The target is a ribbon-helix-helix domain-containing protein from Hyphomicrobiales, and the sequence used here may be just one domain of it. Its binding site is mostly helical, with nonpolar side chains bordered by polar and charged ones and by a stretch of loop.

Target sequence: MTVKRSLSIRGHRTSITLEEAFWRRLNALARERSITTAELVAEIDGARDAKVNLSSALRVHLLEEALERQKDESGSRDRDPL

The starting design, a minibinder of 78 residues: SSENSEVIKEAMRGDKRLARRVLRKLAEMPQFPREEVERLREAVDRMPEGEPLYSVFELLGEALGPEFEEILEEAEEE

The predicted pose of the binder on its target:
């Protein structure tokens, strides 16, 4: 189920539509980093290719985050102190 | 269903060919931009062989539901 929400991004009201699971992960990531969801979205918006839709950029960012977290938990770096 | 969640975990347990096919099908969907999915595919290619991708595909399963189950079935048939 997709959910539409409005956020204030760099002084502009921006409407974002995401699946509920992506909203939950976005909110959790912002909380983990001790910033607001709007601040996290602003960071991702600023880093994205201007041709990429913001909702799509958020989806892929969250998927990349999940991959990186799994990679860190697999311990490839932690098992090799060098 | 919980059976589909178990299939995702089993299928992703170190089979990068299946993972690449799933990502290719994902890139055909309008909500997933091809260039961004390509970055995911490149990241998968850099992971050690045998490393499962369950966290990424669990999130996709939660977000897409039955549509993701169809993607998995098509990818397994190839």
């Amino acid at each position: 189920m997709t959910v539409k929400r409005s956020l204030s991004i760099r002084g502009h009201r921006t409407s974002i539509t995401l699946e509920e699971a992506f909203w939950r992960r976005l909110n959790a990531l912002a909380r983990e980093r001790s910033i607001t969801t709007a601040e996290l979205v602003a960071e991702i918006d600023g880093a994205r290719d201007a041709k990429v839709n913001l909702s799509s950029a958020l989806r892929v960012h969250l998927l990349e985050e999940a991959l990186e977290r799994q990679k860190d938990e697999s311990g490839s770096r932690d098992r090799d102190p060098l | 269903s919980s059976e589909n969640s178990e299939v995702i975990k089993e299928a992703m347990r170190g089979d990068k060919r299946l993972a690449r096919r799933v990502l290719r099908k994902l890139a055909e969907m309008p909500q997933f931009p091809r260039e961004e999915v390509e970055r995911l595919r490149e990241a998968v290619d850099r992971m050690p062989e045998g490393e499962p991708l369950y966290s990424v595909f669990e999130l996709l399963g939660e977000a897409l539901g039955p549509e993701f189950e169809e993607i998995l079935e098509e990818a397994e048939e190839e």

All structures described here are computed models, and the binding outcomes are predictions drawn from them, not measurements.

At the start, binder residues Phe32, Leu40, Leu59 and Leu60 gather around target Leu63. Binder Arg39 forms a salt bridge with target Glu64, and the region leading into the binder's fourth helix hydrogen-bonds to target Gln70. Each variant is compared with the template, meaning the best design so far.

The change p.Glu62Val, in the binder's fourth helix, sharply reduces predicted binding. Glu62 only grazes target Ala21 and Arg24, yet with valine the complex cannot be modeled with confidence. Such marginal contacts do not explain the loss, although a β-branched residue may be poorly suited to this helix.

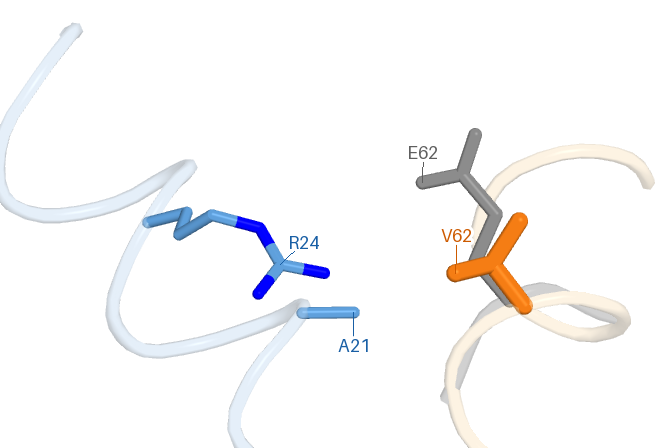
The p.Glu62Val change beside target Ala21 and Arg24, with the old side chain in gray, the new one in orange and target residues in blue. In every panel, a dashed line is a polar contact in that particular model; a bond that most other predictions lack is treated as absent in the text.

With p.Pro52Lys, in the loop before the fourth helix, predicted affinity rises. Lysine keeps the backbone hydrogen bond that proline makes to target Gln70, and neighboring binder Glu51 gains a hydrogen bond to the same glutamine. Since the lysine side chain adds no contact, the benefit may come from freeing the loop of proline's rigid ring. This variant becomes the template.

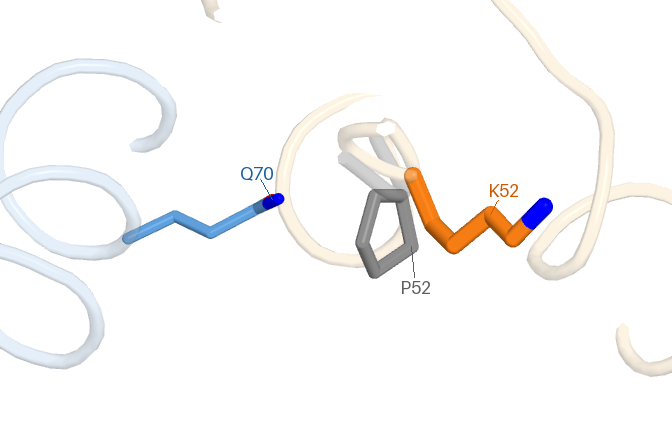
The p.Pro52Lys change with target Gln70.

The p.Ser55Val variant scores below the new template. Early in the fourth helix, serine rests against target Ala66 and bonds to Gln70 through both backbone and side chain. Valine touches both residues and keeps the backbone bond, while binder Val56 gains contact with Ala66. Valine has no hydroxyl, however, and the added nonpolar contact apparently cannot replace the side-chain hydrogen bond.

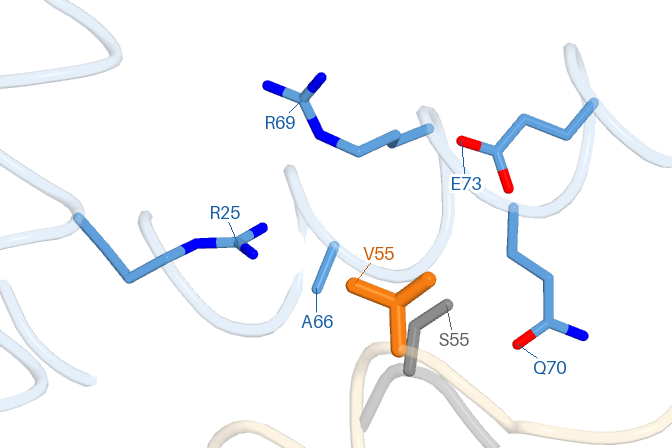
The p.Ser55Val change with target Ala66, Gln70 and nearby residues.

Predicted binding is essentially unchanged by p.Glu51Leu. The loop glutamate hydrogen-bonds to target Gln70 and Ser74, whereas leucine simply lies against Gln70. Elsewhere, binder Phe32 loses contact with target Phe22. Hydrogen bonds at an interface's edge compete with water, which may be why these can be traded for packing. The template keeps Glu51.

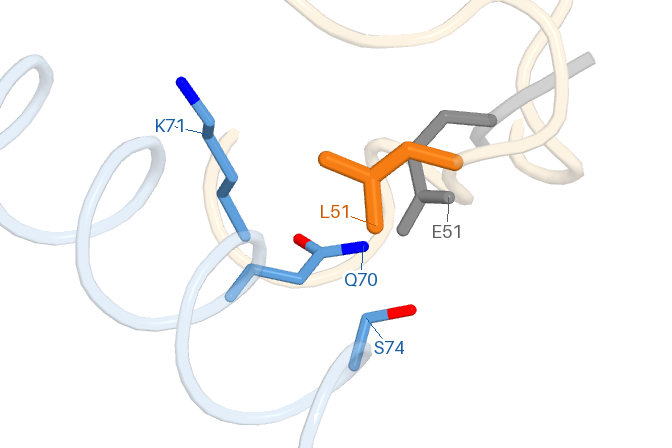
The p.Glu51Leu change with target Gln70, Lys71 and Ser74.

In the fifth helix, p.Glu67Arg is predicted to be harmless but no help. Neither side chain makes a lasting contact with the target, consistent with a charge reversal having so little effect. The change is not retained.

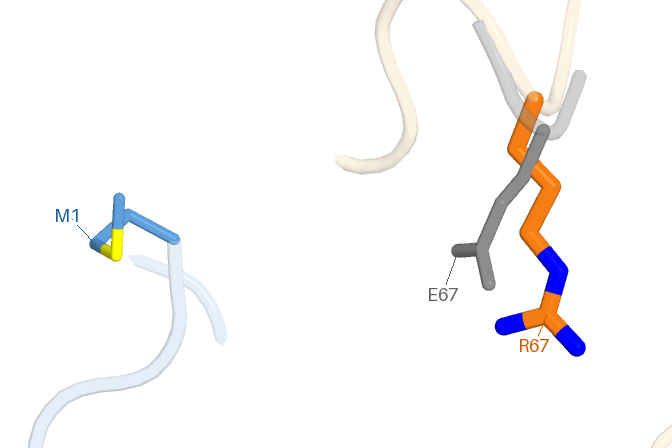
The p.Glu67Arg change with target Met1.

At the start of the fourth helix, p.Tyr54Leu gives a poorer predicted binder. Tyrosine lies against target Gln70 and bonds to it through the backbone, but leucine hardly reaches it. Binder Phe32 also loses contact with target Leu63, and binder Glu51 its bond to target Ser74, although binder Val56 gains contact with target Ala66. A broad aromatic ring may support the glutamine better than an aliphatic group does.

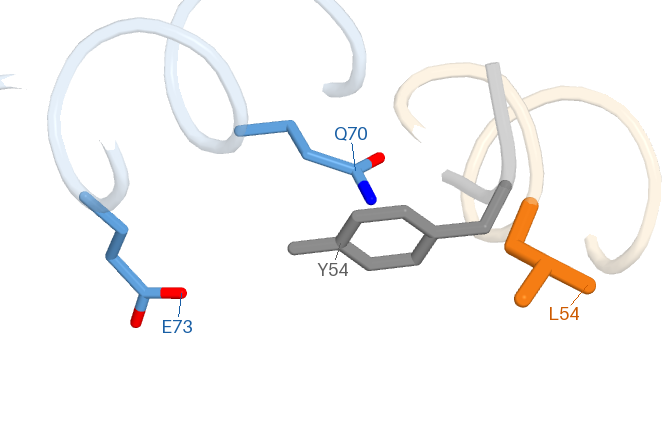
The p.Tyr54Leu change with target Gln70 and Glu73.

At the same position, p.Tyr54Met makes predicted affinity fall steeply. Methionine preserves the backbone bond to target Gln70 but not the packing, and binder Glu51 loses its bond to that residue. New contacts from binder Leu40 to target Val60 and from binder Val56 to target Ala66 do not compensate. Both replacements point to the value of tyrosine's packing, though the contacts leave methionine's larger penalty unclear.

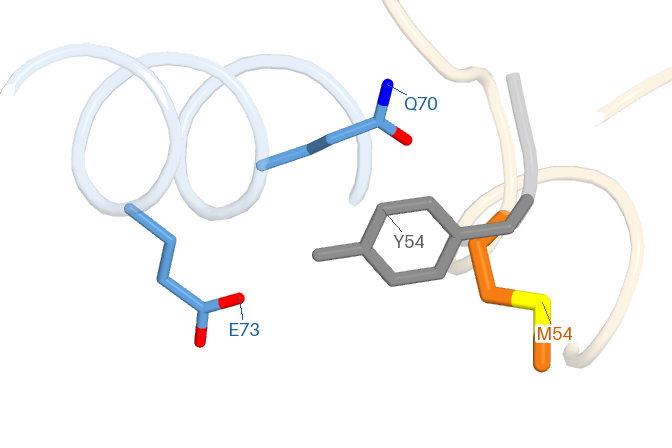
The p.Tyr54Met change with target Gln70 and Glu73.

The change p.Leu59Ala, midway along the fourth helix, is predicted to be harmful. Leucine reaches into a pocket formed by target Ala21, Phe22, Arg25, Leu62 and Leu63. Alanine touches only Arg25, presumably leaving much of this largely hydrophobic pocket empty.

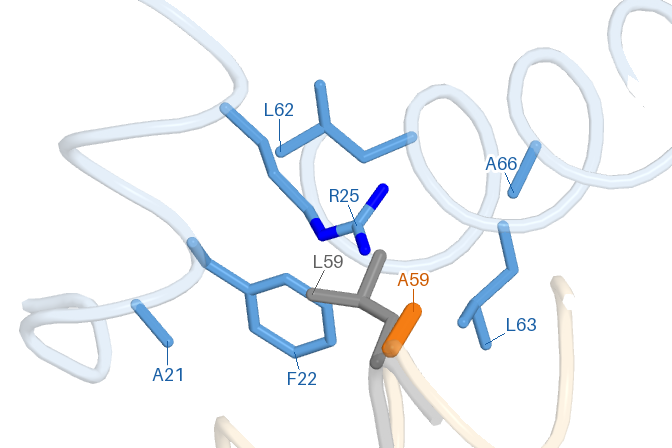
The p.Leu59Ala change with target Ala21, Phe22, Arg25, Leu62, Leu63 and Ala66.

A variant carrying p.Glu36Lys, in the third helix, scores far below the template. Glutamate lies against target Val52 and Val60. Lysine retains only the Val60 contact, while binder Val56 gains one with target Ala66. Losing Val52 may matter, as may the reversal of charge, although no salt bridge is broken.

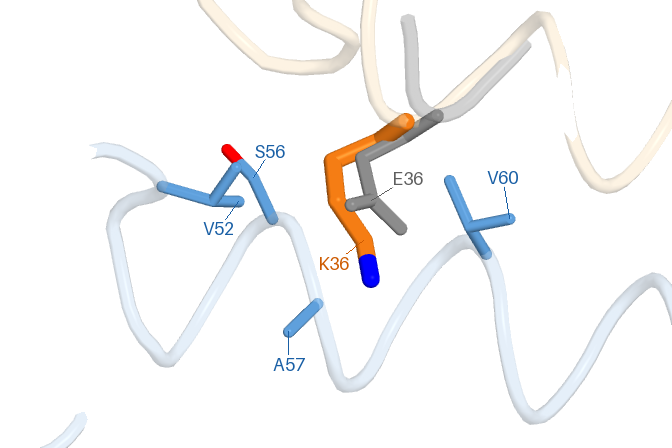
The p.Glu36Lys change with target Val52, Ser56, Ala57 and Val60.

With p.Glu36His, predicted binding is reduced, though less severely. Histidine touches target Ser56 and Val60 but not Val52, and binder Leu40 loses contact with target Glu64. Binder Glu35 no longer sits near the like-charged target Asp49, but any relief is evidently insufficient. Both replacements give up the Val52 contact and the negative charge, so these effects cannot be separated.

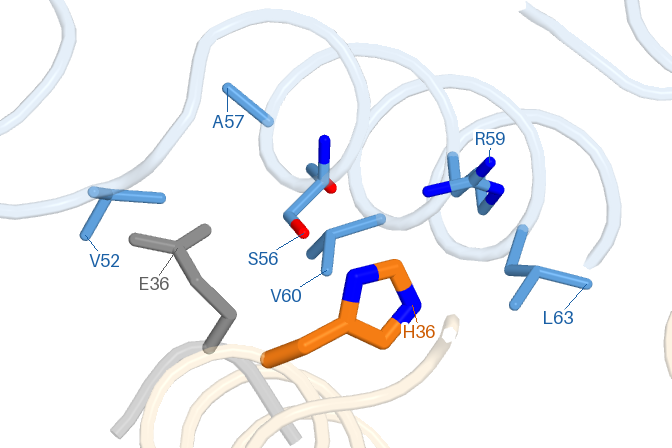
The p.Glu36His change with target Val52, Ser56, Val60 and nearby residues.

In the loop before the third helix, p.Pro33Asp gives a better predicted binder. Proline rests against target Ser56, whereas aspartate makes a backbone hydrogen bond to it and also contacts target Val52. Unlike proline, aspartate has a backbone NH, which may permit the new bond. These gains seem to outweigh the loss of binder Gln31's backbone bond to Ser56 and of binder Phe32's contact with target Phe22. The template now carries both Asp33 and Lys52.

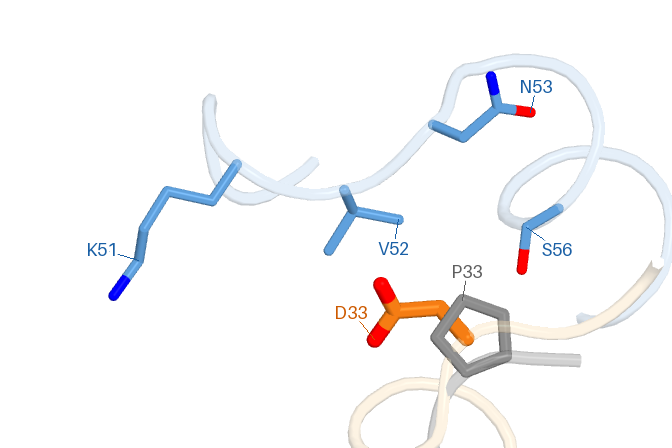
The p.Pro33Asp change with target Lys51, Val52, Asn53 and Ser56.

Introducing p.Leu40Gly into this template greatly lowers predicted affinity. From the third helix, leucine meets target Leu63 and Glu64, while glycine makes no stable contact. Hydrogen bonds from binder Glu51 to target Gln70 and from binder Ser55 to the backbone of target Ala66 also disappear, as does binder Glu35's closeness to target Asp49. Glycine probably leaves a gap and may loosen the helix.

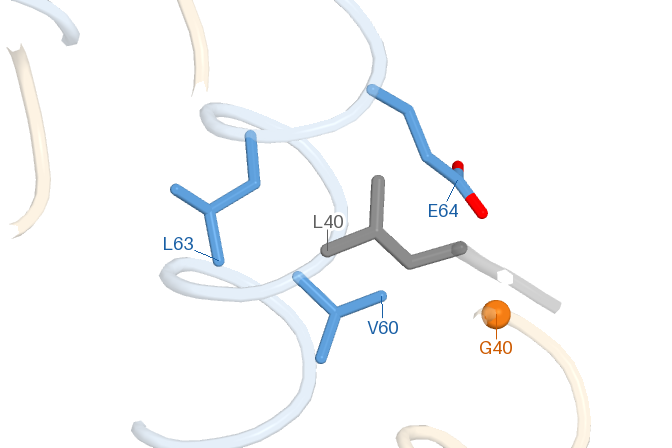
The p.Leu40Gly change with target Val60, Leu63 and Glu64.

The loop variant p.Leu53His scores below the template. Leucine and histidine alike only brush target Leu67 and Gln70, and binder Leu40 even gains contact with target Val60. The contacts do not account for this result.

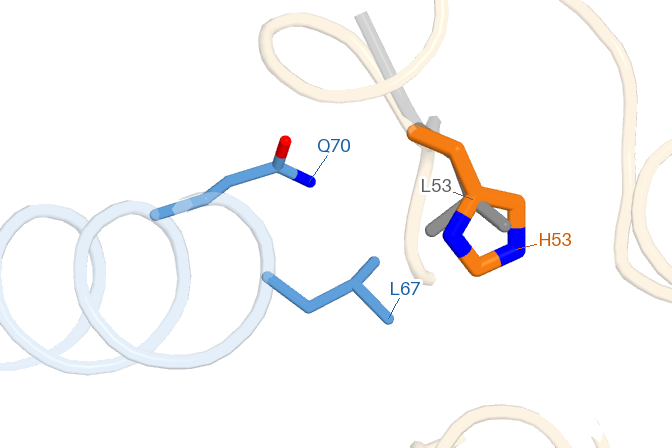
The p.Leu53His change with target Leu67 and Gln70.

In the fourth helix, p.Leu60Ile is predicted to be very harmful. Both isomers contact target Leu63, and the differences appear elsewhere. Binder Glu51 and Tyr54 lose, respectively, their hydrogen bond and packing with target Gln70, and binder Ser55 loses its bond to the backbone of target Ala66. Branching closer to the main chain may disturb how the helix sits.

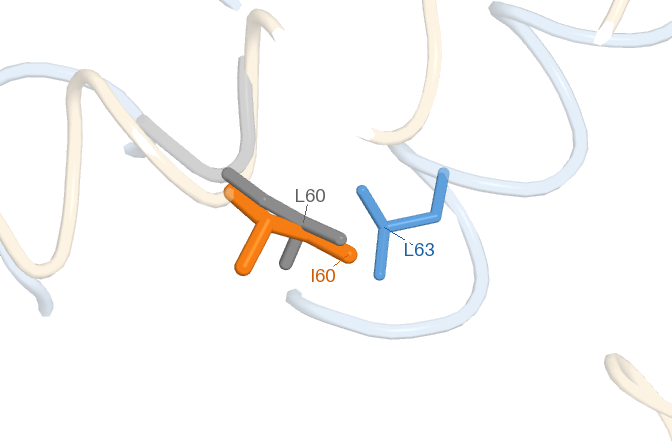
The p.Leu60Ile change with target Leu63.

The p.Leu59Tyr variant is a much poorer predicted binder. Tyrosine keeps leucine's contacts with target Arg25, Leu62 and Leu63 and adds Ala66, but gives up Ala21 and Phe22. Binder Glu62 gains a salt bridge to Arg25, while binder Ser55 loses its bond to the Ala66 backbone. The large, polar-tipped ring seems a poor match for the pocket.

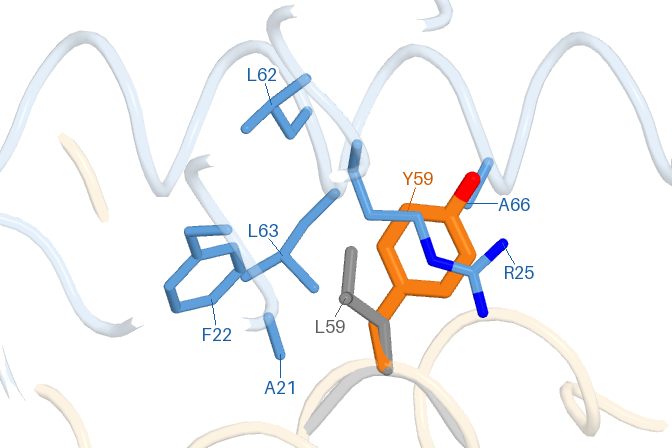
The p.Leu59Tyr change with target Ala21, Phe22, Arg25, Leu62, Leu63 and Ala66.

With p.Leu59His, predicted affinity falls sharply. Histidine hydrogen-bonds to target Arg25 and touches it and Ala66, abandoning the rest of leucine's pocket. The binder shifts on the target, and its Ser55 again loses the bond to the Ala66 backbone. Alanine, tyrosine and histidine all miss target Ala21 and Phe22, suggesting that the pocket suits leucine's shape as well as its hydrophobicity.

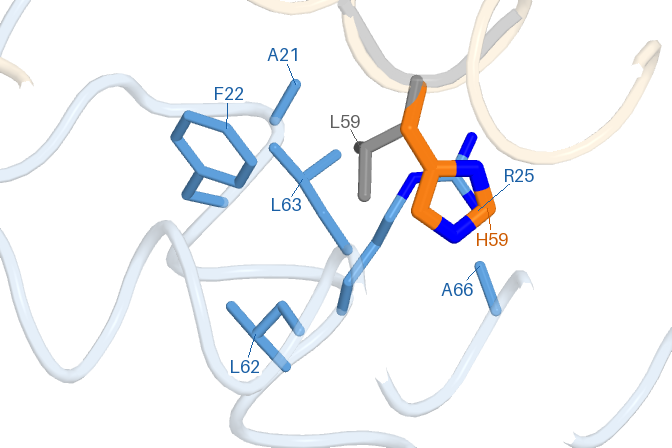
The p.Leu59His change with target Ala21, Phe22, Arg25, Leu62, Leu63 and Ala66.

The best design combines p.Pro33Asp and p.Pro52Lys. Its interface is modeled with confidence, and its predicted binding is greatly improved over the start.

Final sequence: SSENSEVIKEAMRGDKRLARRVLRKLAEMPQFDREEVERLREAVDRMPEGEKLYSVFELLGEALGPEFEEILEEAEEE

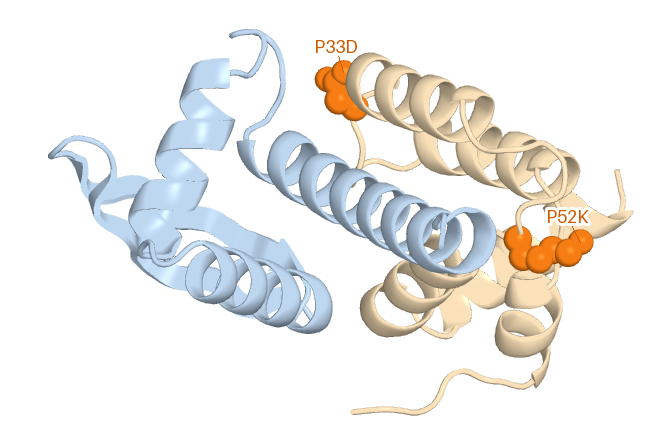
The final complex, with the target in pale blue, the binder in pale orange and the side chains that differ from the start as orange spheres.

Against this target, the predictions favor a closely fitted hydrophobic center. Leucines at binder positions 40, 59 and 60 join Phe32 around target Leu63, with Leu59 also reaching target Ala21 and Phe22. On one flank, target Ala66 and Gln70 are best served by a small hydroxyl side chain at binder position 55 and tyrosine at 54, preceded by lysine in preference to proline at 52. On the other, aspartate at binder position 33 and glutamate at 36 engage target Val52, and the backbone at 33 bonds to target Ser56.

Binder positions 51 and 67 tolerate the changes tried, but sparse contact does not guarantee tolerance, as binder Leu53 and Glu62 show. The predictions disfavor shrinking Leu40 or Leu59, placing a ring at 59, exchanging Tyr54 for an aliphatic residue, putting lysine or histidine at 36, and introducing β-branched residues at positions 55, 60 or 62 of the binder's fourth helix.